The target is an ArsR family transcriptional regulator from Oceanicella actignis, or possibly one domain of it.

Target sequence: MDLAEFLAALADPVRLGALRIVWSDGEHCVCELMERLGASQSRMSRHMKVLRQAGVVLDRRDRQWVRYRRNPDLSPELTAIVEAVLRAGPAAEDARALAQAKGARAGAQTGVEGGAAR

Starting nanobody, numbered sequentially along the chain: QVQLQESGGGLVQPGGSLRLSCAASGSISNLLLVGWYRQAPGKQREQVATIFKSGMIDYADSVKGRFTISRDNAKNTVYLQMNSLKPEDTAVYYCNAMPRRGRSGYSDSWGQGTQVTVSS

Here is the predicted structure of the unmutated complex.
Amino acid sequence: MDLAEFLAALADPVRLGALRIVWSDGEHCVCELMERLGASQSRMSRHMKVLRQAGVVLDRRDRQWVRYRRNPDLSPELTAIVEAVLRAGPAAEDARALAQAKGARAGAQTGVEGGAAR
Amino acid sequence: QVQLQESGGGLVQPGGSLRLSCAASGSISNLLLVGWYRQAPGKQREQVATIFKSGMIDYADSVKGRFTISRDNAKNTVYLQMNSLKPEDTAVYYCNAMPRRGRSGYSDSWGQGTQVTVSS
């Protein structure tokens, strides 16, 4: 996969939000992604397929729910890109953390709990 | 870990209605989700309807407009109202509950199932 195709896989707000959740420790149920990002199972599955095909995440089937985790075998260069992208921009779900990082701003309360890492 | 018990299954004619109940042994207000799944003989278990903590609801395409999931947190019970039932809805219906992700991941619970049979 060339670099442009890899970057295109990241260029979506839902995929960035999902990636921020999955890049933390352990496995994350697609159901958690659906809850936190407000997306249907079919829509989330399509987004996660794009990330899996780019090699950013791994999946594991657990009967009715797929579990996702970061791909530990992603190259150091591509891993650094993902981590820089996640540092550079807040996911919509993480608006409270962004507000705190920029000082005491109104809007720390979110309509949907941002995907804080566990 | 919450224990789940389904009820409300039975035999019904096409076009009929049934209401399934899933009673939980503990509070359901803090669970990530509670959902209904079904399995027909020789088929894989499939999602029917899920209600999330936030109140978001996800339905399988095959049941949209006919089935309604709801919950009563005070009774620790989740319901599946099934209207306009068809023979293809015949299956064992299972309730599933998943807590929020803990330190060691997820640990969901399943009920033992209730049979729904739609036949003339």
């Amino acid at each position: 996969m060339d670099l442009a195709e890899f970057l295109a896989a990241l260029a979506d707000p839902v995929r960035l939000g999902a990636l921020r959740i999955v890049w933390s420790d352990g496995e994350h149920c697609v159901c958690e992604l659906m809850e936190r990002l407000g997306a249907s199972q079919s829509r989330m599955s399509r987004h996660m397929k794009v990330l899996r095909q780019a090699g950013v995440v791994l999946d594991r089937r657990d009967r009715q729910w797929v579990r996702y985790r970061r791909n530990p075998d992603l190259s150091p260069e591509l891993t650094a890109i993902v981590e820089a992208v996640l540092r550079a921009g807040p996911a919509a779900e993480d608006a409270r953390a962004l507000a705190q990082a920029k000082g005491a701003r109104a809007g720390a309360q979110t309509g949907v709990e941002g995907g804080a890492a566990r | 870990q919450v224990q789940l018990q389904e009820s409300g299954g039975g035999l019904v004619q096409p076009g009929g209605s049934l209401r399934l109940s899933c009673a939980a042994s503990g509070s359901i207000s803090n669970l990530l989700l509670v959902g209904w799944y079904r399995q027909a003989p020789g088929k894989q278990r499939e999602q029917v309807a899920t209600i999330f903590k936030s109140g978001m609801i996800d339905y399988a395409d095959s049941v949209k407009g006919r089935f309604t999931i709801s919950r009563d947190n005070a009774k620790n019970t989740v319901y599946l109202q099934m209207n306009s039932l068809k023979p293809e809805d015949t299956a064992v219906y299972y309730c599933n509950a998943m807590p929020r992700r803990g330190r060691s991941g997820y640990s969901d619970s399943w009920g033992q199932g209730t049979q729904v049979t739609v036949s003339s």

Every structure and outcome described here is a computational prediction, and none has been measured.

The first candidate, F52→M + Y106→L, underperforms the starting design in silico. In that design, which serves as the reference, F52 in CDR2 rests against the target's C31, M34 and E35. Y106 in CDR3 touches the target's H28, C29 and R67, and hydrogen-bonds to E32 and the backbone of C29. With both rings gone, the binder has no reliable placement, and the blame cannot be divided between the swaps.

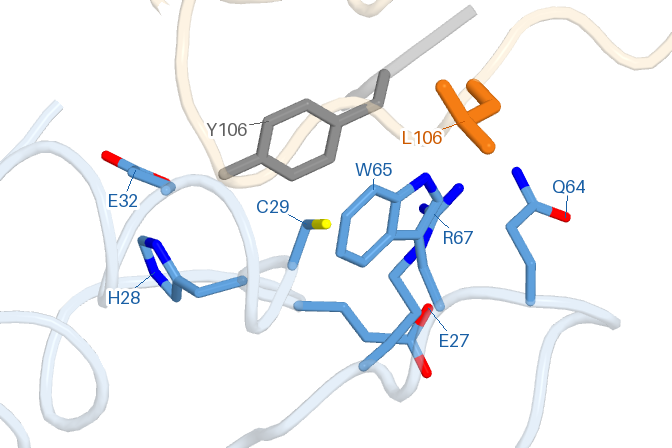
Y106→L laid onto the reference pose near target H28, C29, E32 and R67, with the old side chain gray, the new one orange and target residues blue. Throughout, dashed lines are the polar contacts of just the one model drawn; a bond that most other predictions lack is treated as absent in the text.

F52→L + S54→N + R101→Q is predicted to destabilize the complex. Besides F52, this alters the binder's S54 in CDR2, which hydrogen-bonds to target E35 through both backbone and side chain, and R101 in CDR3, which lies against target H28 and bonds to the backbone of E27. Glutamine removes a positive charge from an acidic neighborhood, but the candidate's pose is too uncertain to show which swap matters.

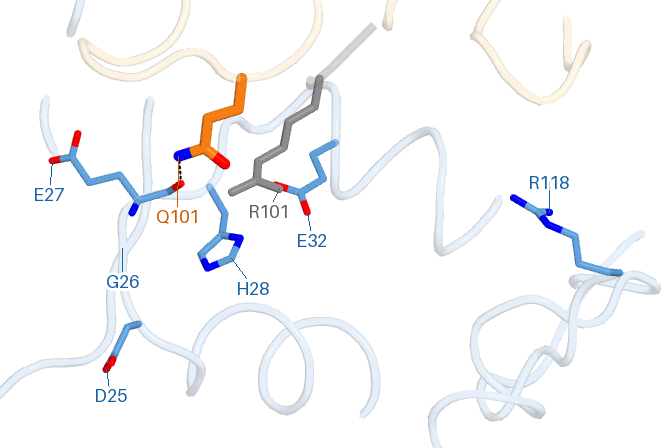
R101→Q beside target D25, G26, E27, H28 and E32.

With Y106→W alone, the modelled interaction gets weaker. Tryptophan keeps an aromatic surface, yet no convincing arrangement emerges. It is bulkier than tyrosine and lacks the hydroxyl, so it may fit poorly among the target's H28, C29 and R67, or fail to reproduce the hydrogen bonds there.

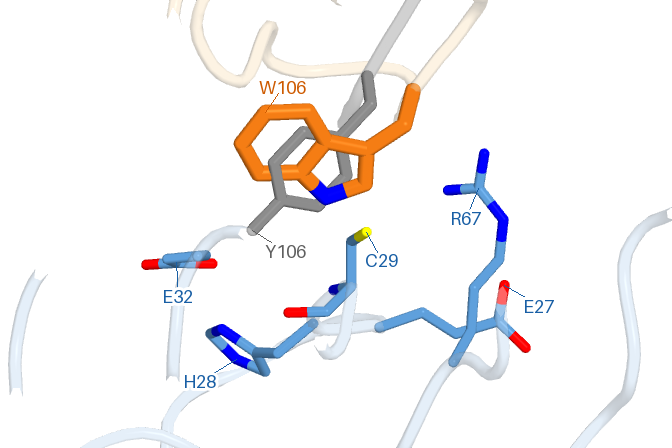
Y106→W among target E27, H28, C29, E32 and R67.

S54→M + R101→Y is predicted to be damaging. Methionine cannot supply serine's side-chain hydrogen bond to target E35, and tyrosine replaces the flexible, charged group that reached the backbone of target E27. Either loss could explain why the candidate does not dock dependably.

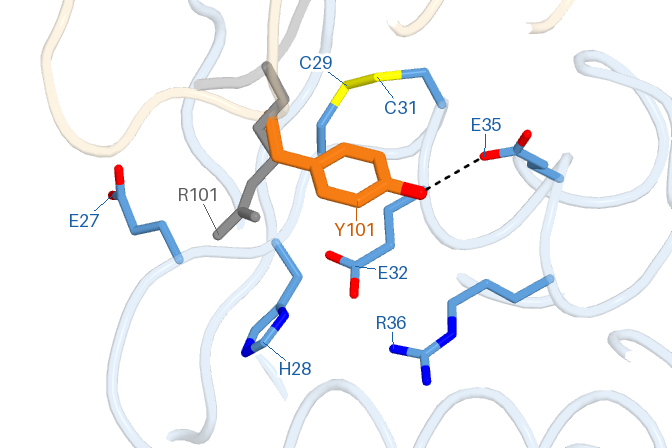
R101→Y near target E27, H28, E32 and E35.

Y106→L by itself underperforms in silico, showing that this half of the first candidate is enough to do harm. The binder again lacks a well-defined position. Leucine is hydrophobic but can neither lay a flat ring against target H28 and R67 nor offer a side-chain hydrogen bond to E32.

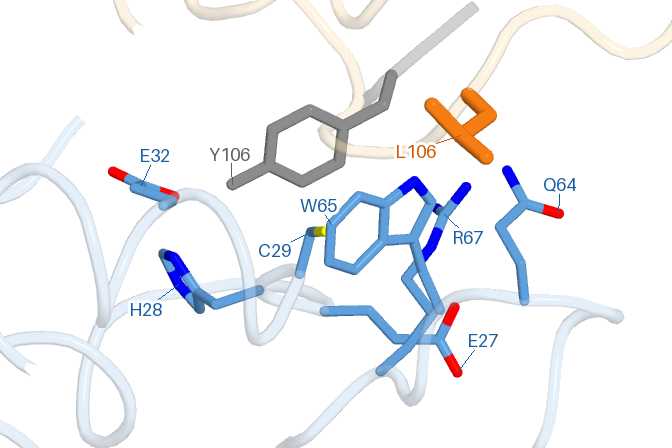
Y106→L overlaid on the reference pose, with target H28, C29, E32, W65 and R67.

The single swap F52→L is also predicted to destabilize the complex. Phenylalanine spans C31, M34 and E35 on a target helix, and its broad face suits the sulfur-containing side chains of the first two. The shorter, branched leucine probably covers less of this patch, although its own contacts cannot be read with confidence. This swap alone could account for the second candidate's result.

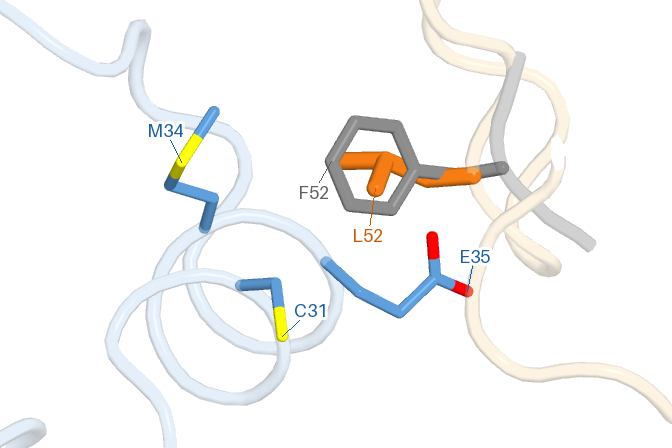
F52→L placed in the reference pose against target C31, M34 and E35.

For F52→H + Y106→L, the modelled interaction is weaker and the docking ambiguous. Histidine retains a ring, but a smaller and more polar one, facing target C31 and M34. Since Y106→L is unfavorable by itself, little can be concluded about histidine.

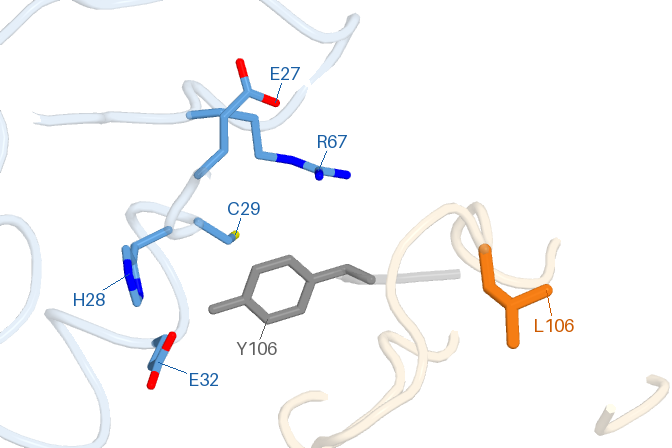
Y106→L superimposed on the reference pose beside target H28, C29, E32 and R67.

Y106→G is predicted to be damaging, and leaves the binding geometry unresolved. Glycine removes the whole side chain that met the target's H28, C29, E32 and R67, and may loosen CDR3 as well. With larger and smaller replacements both falling short, the site appears to depend on tyrosine's particular combination of ring and hydroxyl.

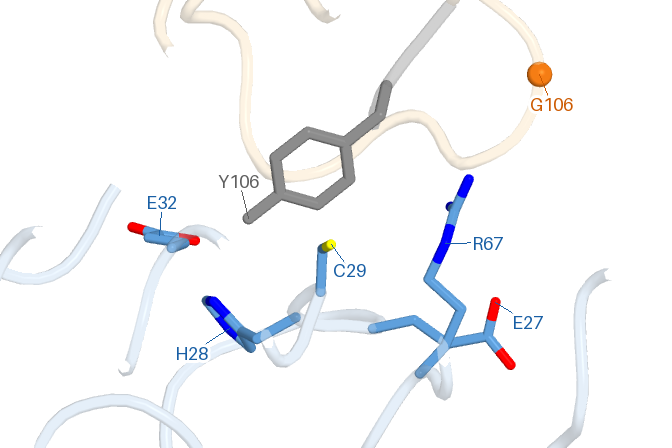
Y106→G in the reference pose, next to target H28, C29, E32 and R67.

L33→Y + F52→Y + D58→L + Y106→M underperforms the reference in silico. The binder's L33, in CDR1, nestles against target C31 and W65, while D58, in CDR2, touches target M34. The swaps add bulk and hydroxyls around C31, remove a charge near M34 and take away the ring at 106. No trustworthy pose results, and no one swap can be singled out.

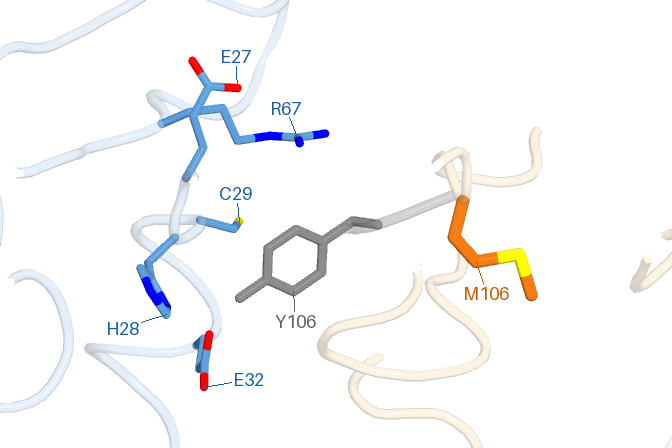
Y106→M laid over the reference pose near target H28, C29, E32 and R67.

L32→R makes the modelled interaction weaker. This CDR1 leucine lies against target C31 and E35. Arginine might seem a natural partner for the glutamate, but the candidate finds no settled position. A plausible reading is that this spot needs nonpolar cover for C31 more than a complementary charge.

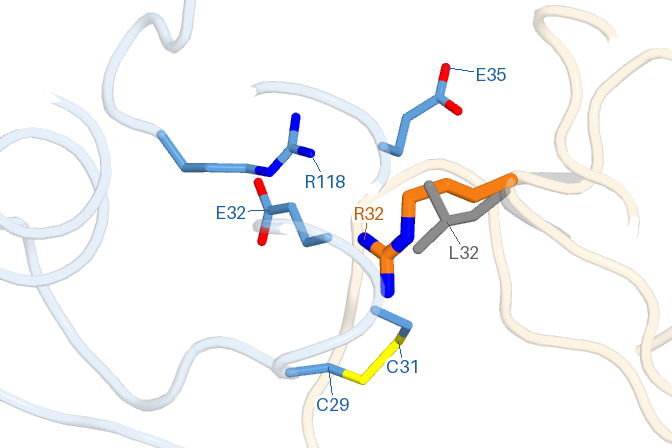
L32→R set into the reference pose near target C31, E32 and E35.

L32→M + F52→N + Y106→G is predicted to destabilize the complex. Methionine preserves the hydrophobic character at 32, but asparagine puts a small polar group where a ring covered target C31 and M34. The already unfavorable glycine at 106 could explain the uncertain placement unaided, so the other swaps remain unjudged.

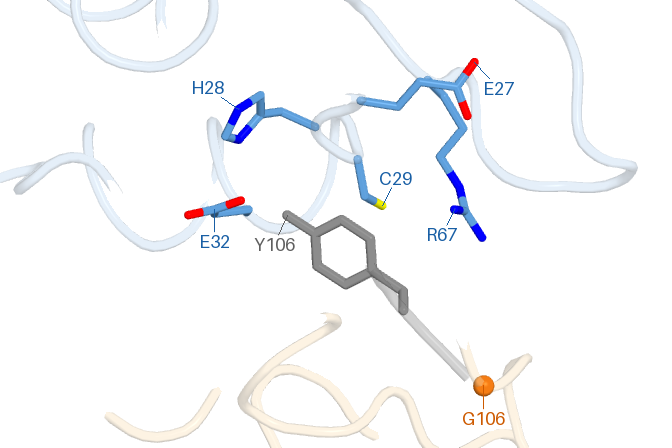
Y106→G overlaid on the reference pose among target E27, H28, C29, E32 and R67.

S54→N alone outperforms the reference in silico. Where serine hydrogen-bonded to target E35 through its own backbone and hydroxyl, asparagine bonds to the backbone of E35 and also lies against that residue. The longer amide side chain apparently fits this part of the helix better. The same swap was present in the second candidate, a reminder that a combination can hide a useful change. This candidate becomes the reference.

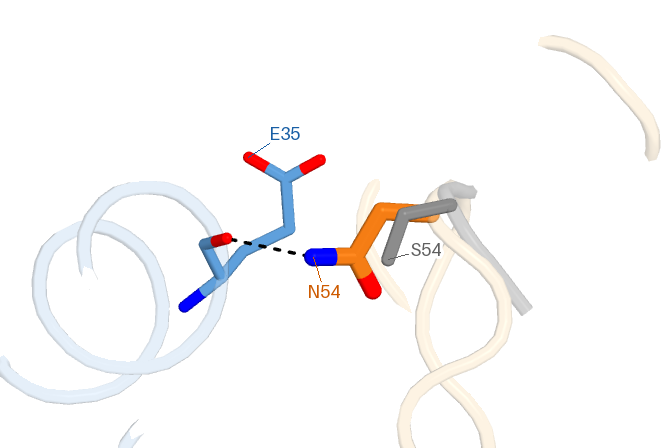
S54→N beside target E35.

N30→S + K53→R + I57→T is predicted to be advantageous. In CDR2, K53 only grazed target E35, whereas R53 rests against it and forms a salt bridge, as arginine's broad guanidinium group is well suited to do. Binder positions 30 and 57 have no persistent target contact before or after. Elsewhere, D58 loses touch with target M34, and framework W110 with target Q64. The salt bridge is the likeliest source of the gain, though it is not tested separately. All three swaps carry forward.

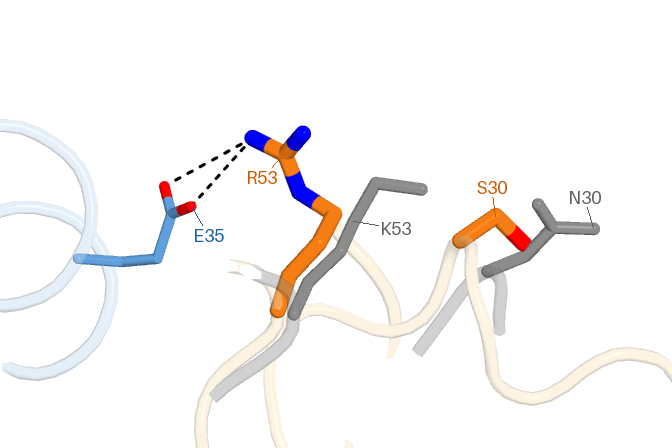
K53→R and N30→S, with target E35.

With L32→F + P99→K + G102→P + S104→R, the modelled interaction gets stronger. F32 meets the same target residues as the leucine does in the reference, C31, E32 and E35, with a larger nonpolar face. In CDR3, S104 had no lasting contact, but R104 lies against target H28, hydrogen-bonds to the backbone of D25 and uses its own backbone to bond to R67. Positions 99 and 102 stay clear of the target, though moving a proline may reshape the loop.

The pose also shifts. The binder's D58 regains target M34, touches S40 and bonds to the backbone of Q41, while R53 loses its hold on E35 and M56 its contact with A39. The credit belongs to the four swaps as a group, and they enter the reference together.

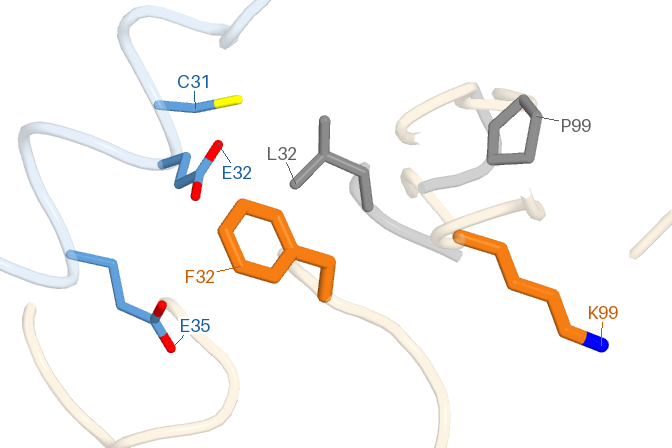
L32→F and P99→K, with target C31, E32 and E35.

N54→S + R104→G + D108→E is predicted to be severely damaging. It undoes the favorable asparagine, which in this reference leans on target E35, and deletes the arginine side chain reaching toward D25 and H28. It also lengthens D108, a CDR3 residue that forms a salt bridge with target R63, keeping the charge but perhaps misplacing it. Disturbing these separate sites together may explain the large drop and the absence of a credible pose. The reference is unchanged.

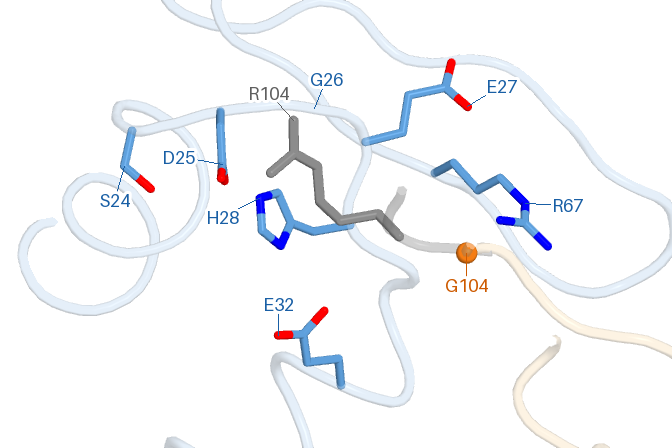
R104→G near target D25, E27, H28 and R67.

R100→L + G105→R is predicted to stabilize the complex. The binder's R100 only brushed target E32, and neither L100 nor R105 makes a sustained contact, so direct interactions do not explain the gain. The visible differences are in CDR2, where R53 recovers its salt bridge with target E35 and M56 now touches that residue too. An altered CDR3 may seat the binder differently. Both swaps are kept.

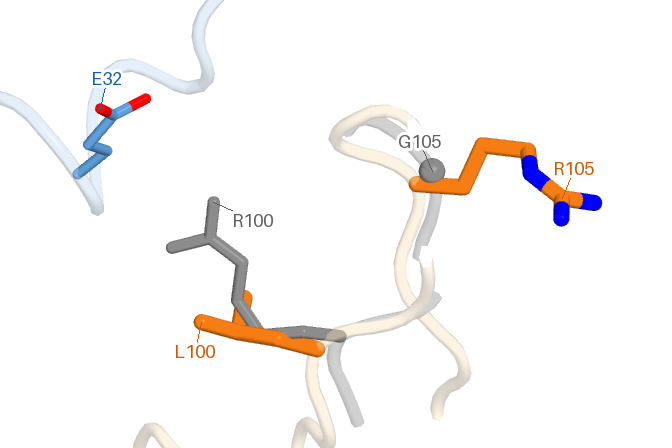
R100→L and G105→R, with target E32.

This candidate is the best overall, far outperforming the start in silico, and its interface is predicted with confidence.

Final sequence: QVQLQESGGGLVQPGGSLRLSCAASGSISSLFLVGWYRQAPGKQREQVATIFRNGMTDYADSVKGRFTISRDNAKNTVYLQMNSLKPEDTAVYYCNAMKLRPRRRYSDSWGQGTQVTVSS

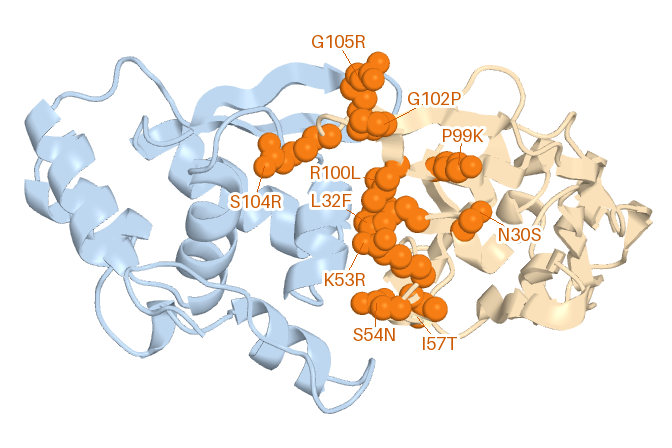
The final complex, with the target pale blue, the binder pale orange and side chains that differ from the start as orange spheres.

Against this target, the predictions favor a hydrophobic core around C31, M34 and W65, supplied by the binder's F32, L33, F52, M56 and M98. Position 52 does better with phenylalanine than leucine, and position 32 appears to want a nonpolar side chain. Beside that core, target E35 is well served by an amide at 54, bonding to its backbone, and an arginine at 53, pairing with its charge.

Polar contacts surround these. The binder's D58 bonds to the backbone of target Q41, N96 and Y37 meet Q64, and R104 reaches D25, H28 and R67. Y106 remains at the interface but ends up against target D62, R63 and W65, hydrogen-bonding to the first two, so the evidence against replacing it comes from its earlier setting. The predictions argue for keeping that tyrosine, and against leucine at 52, arginine at 32, or changing N54, R104 and D108 together.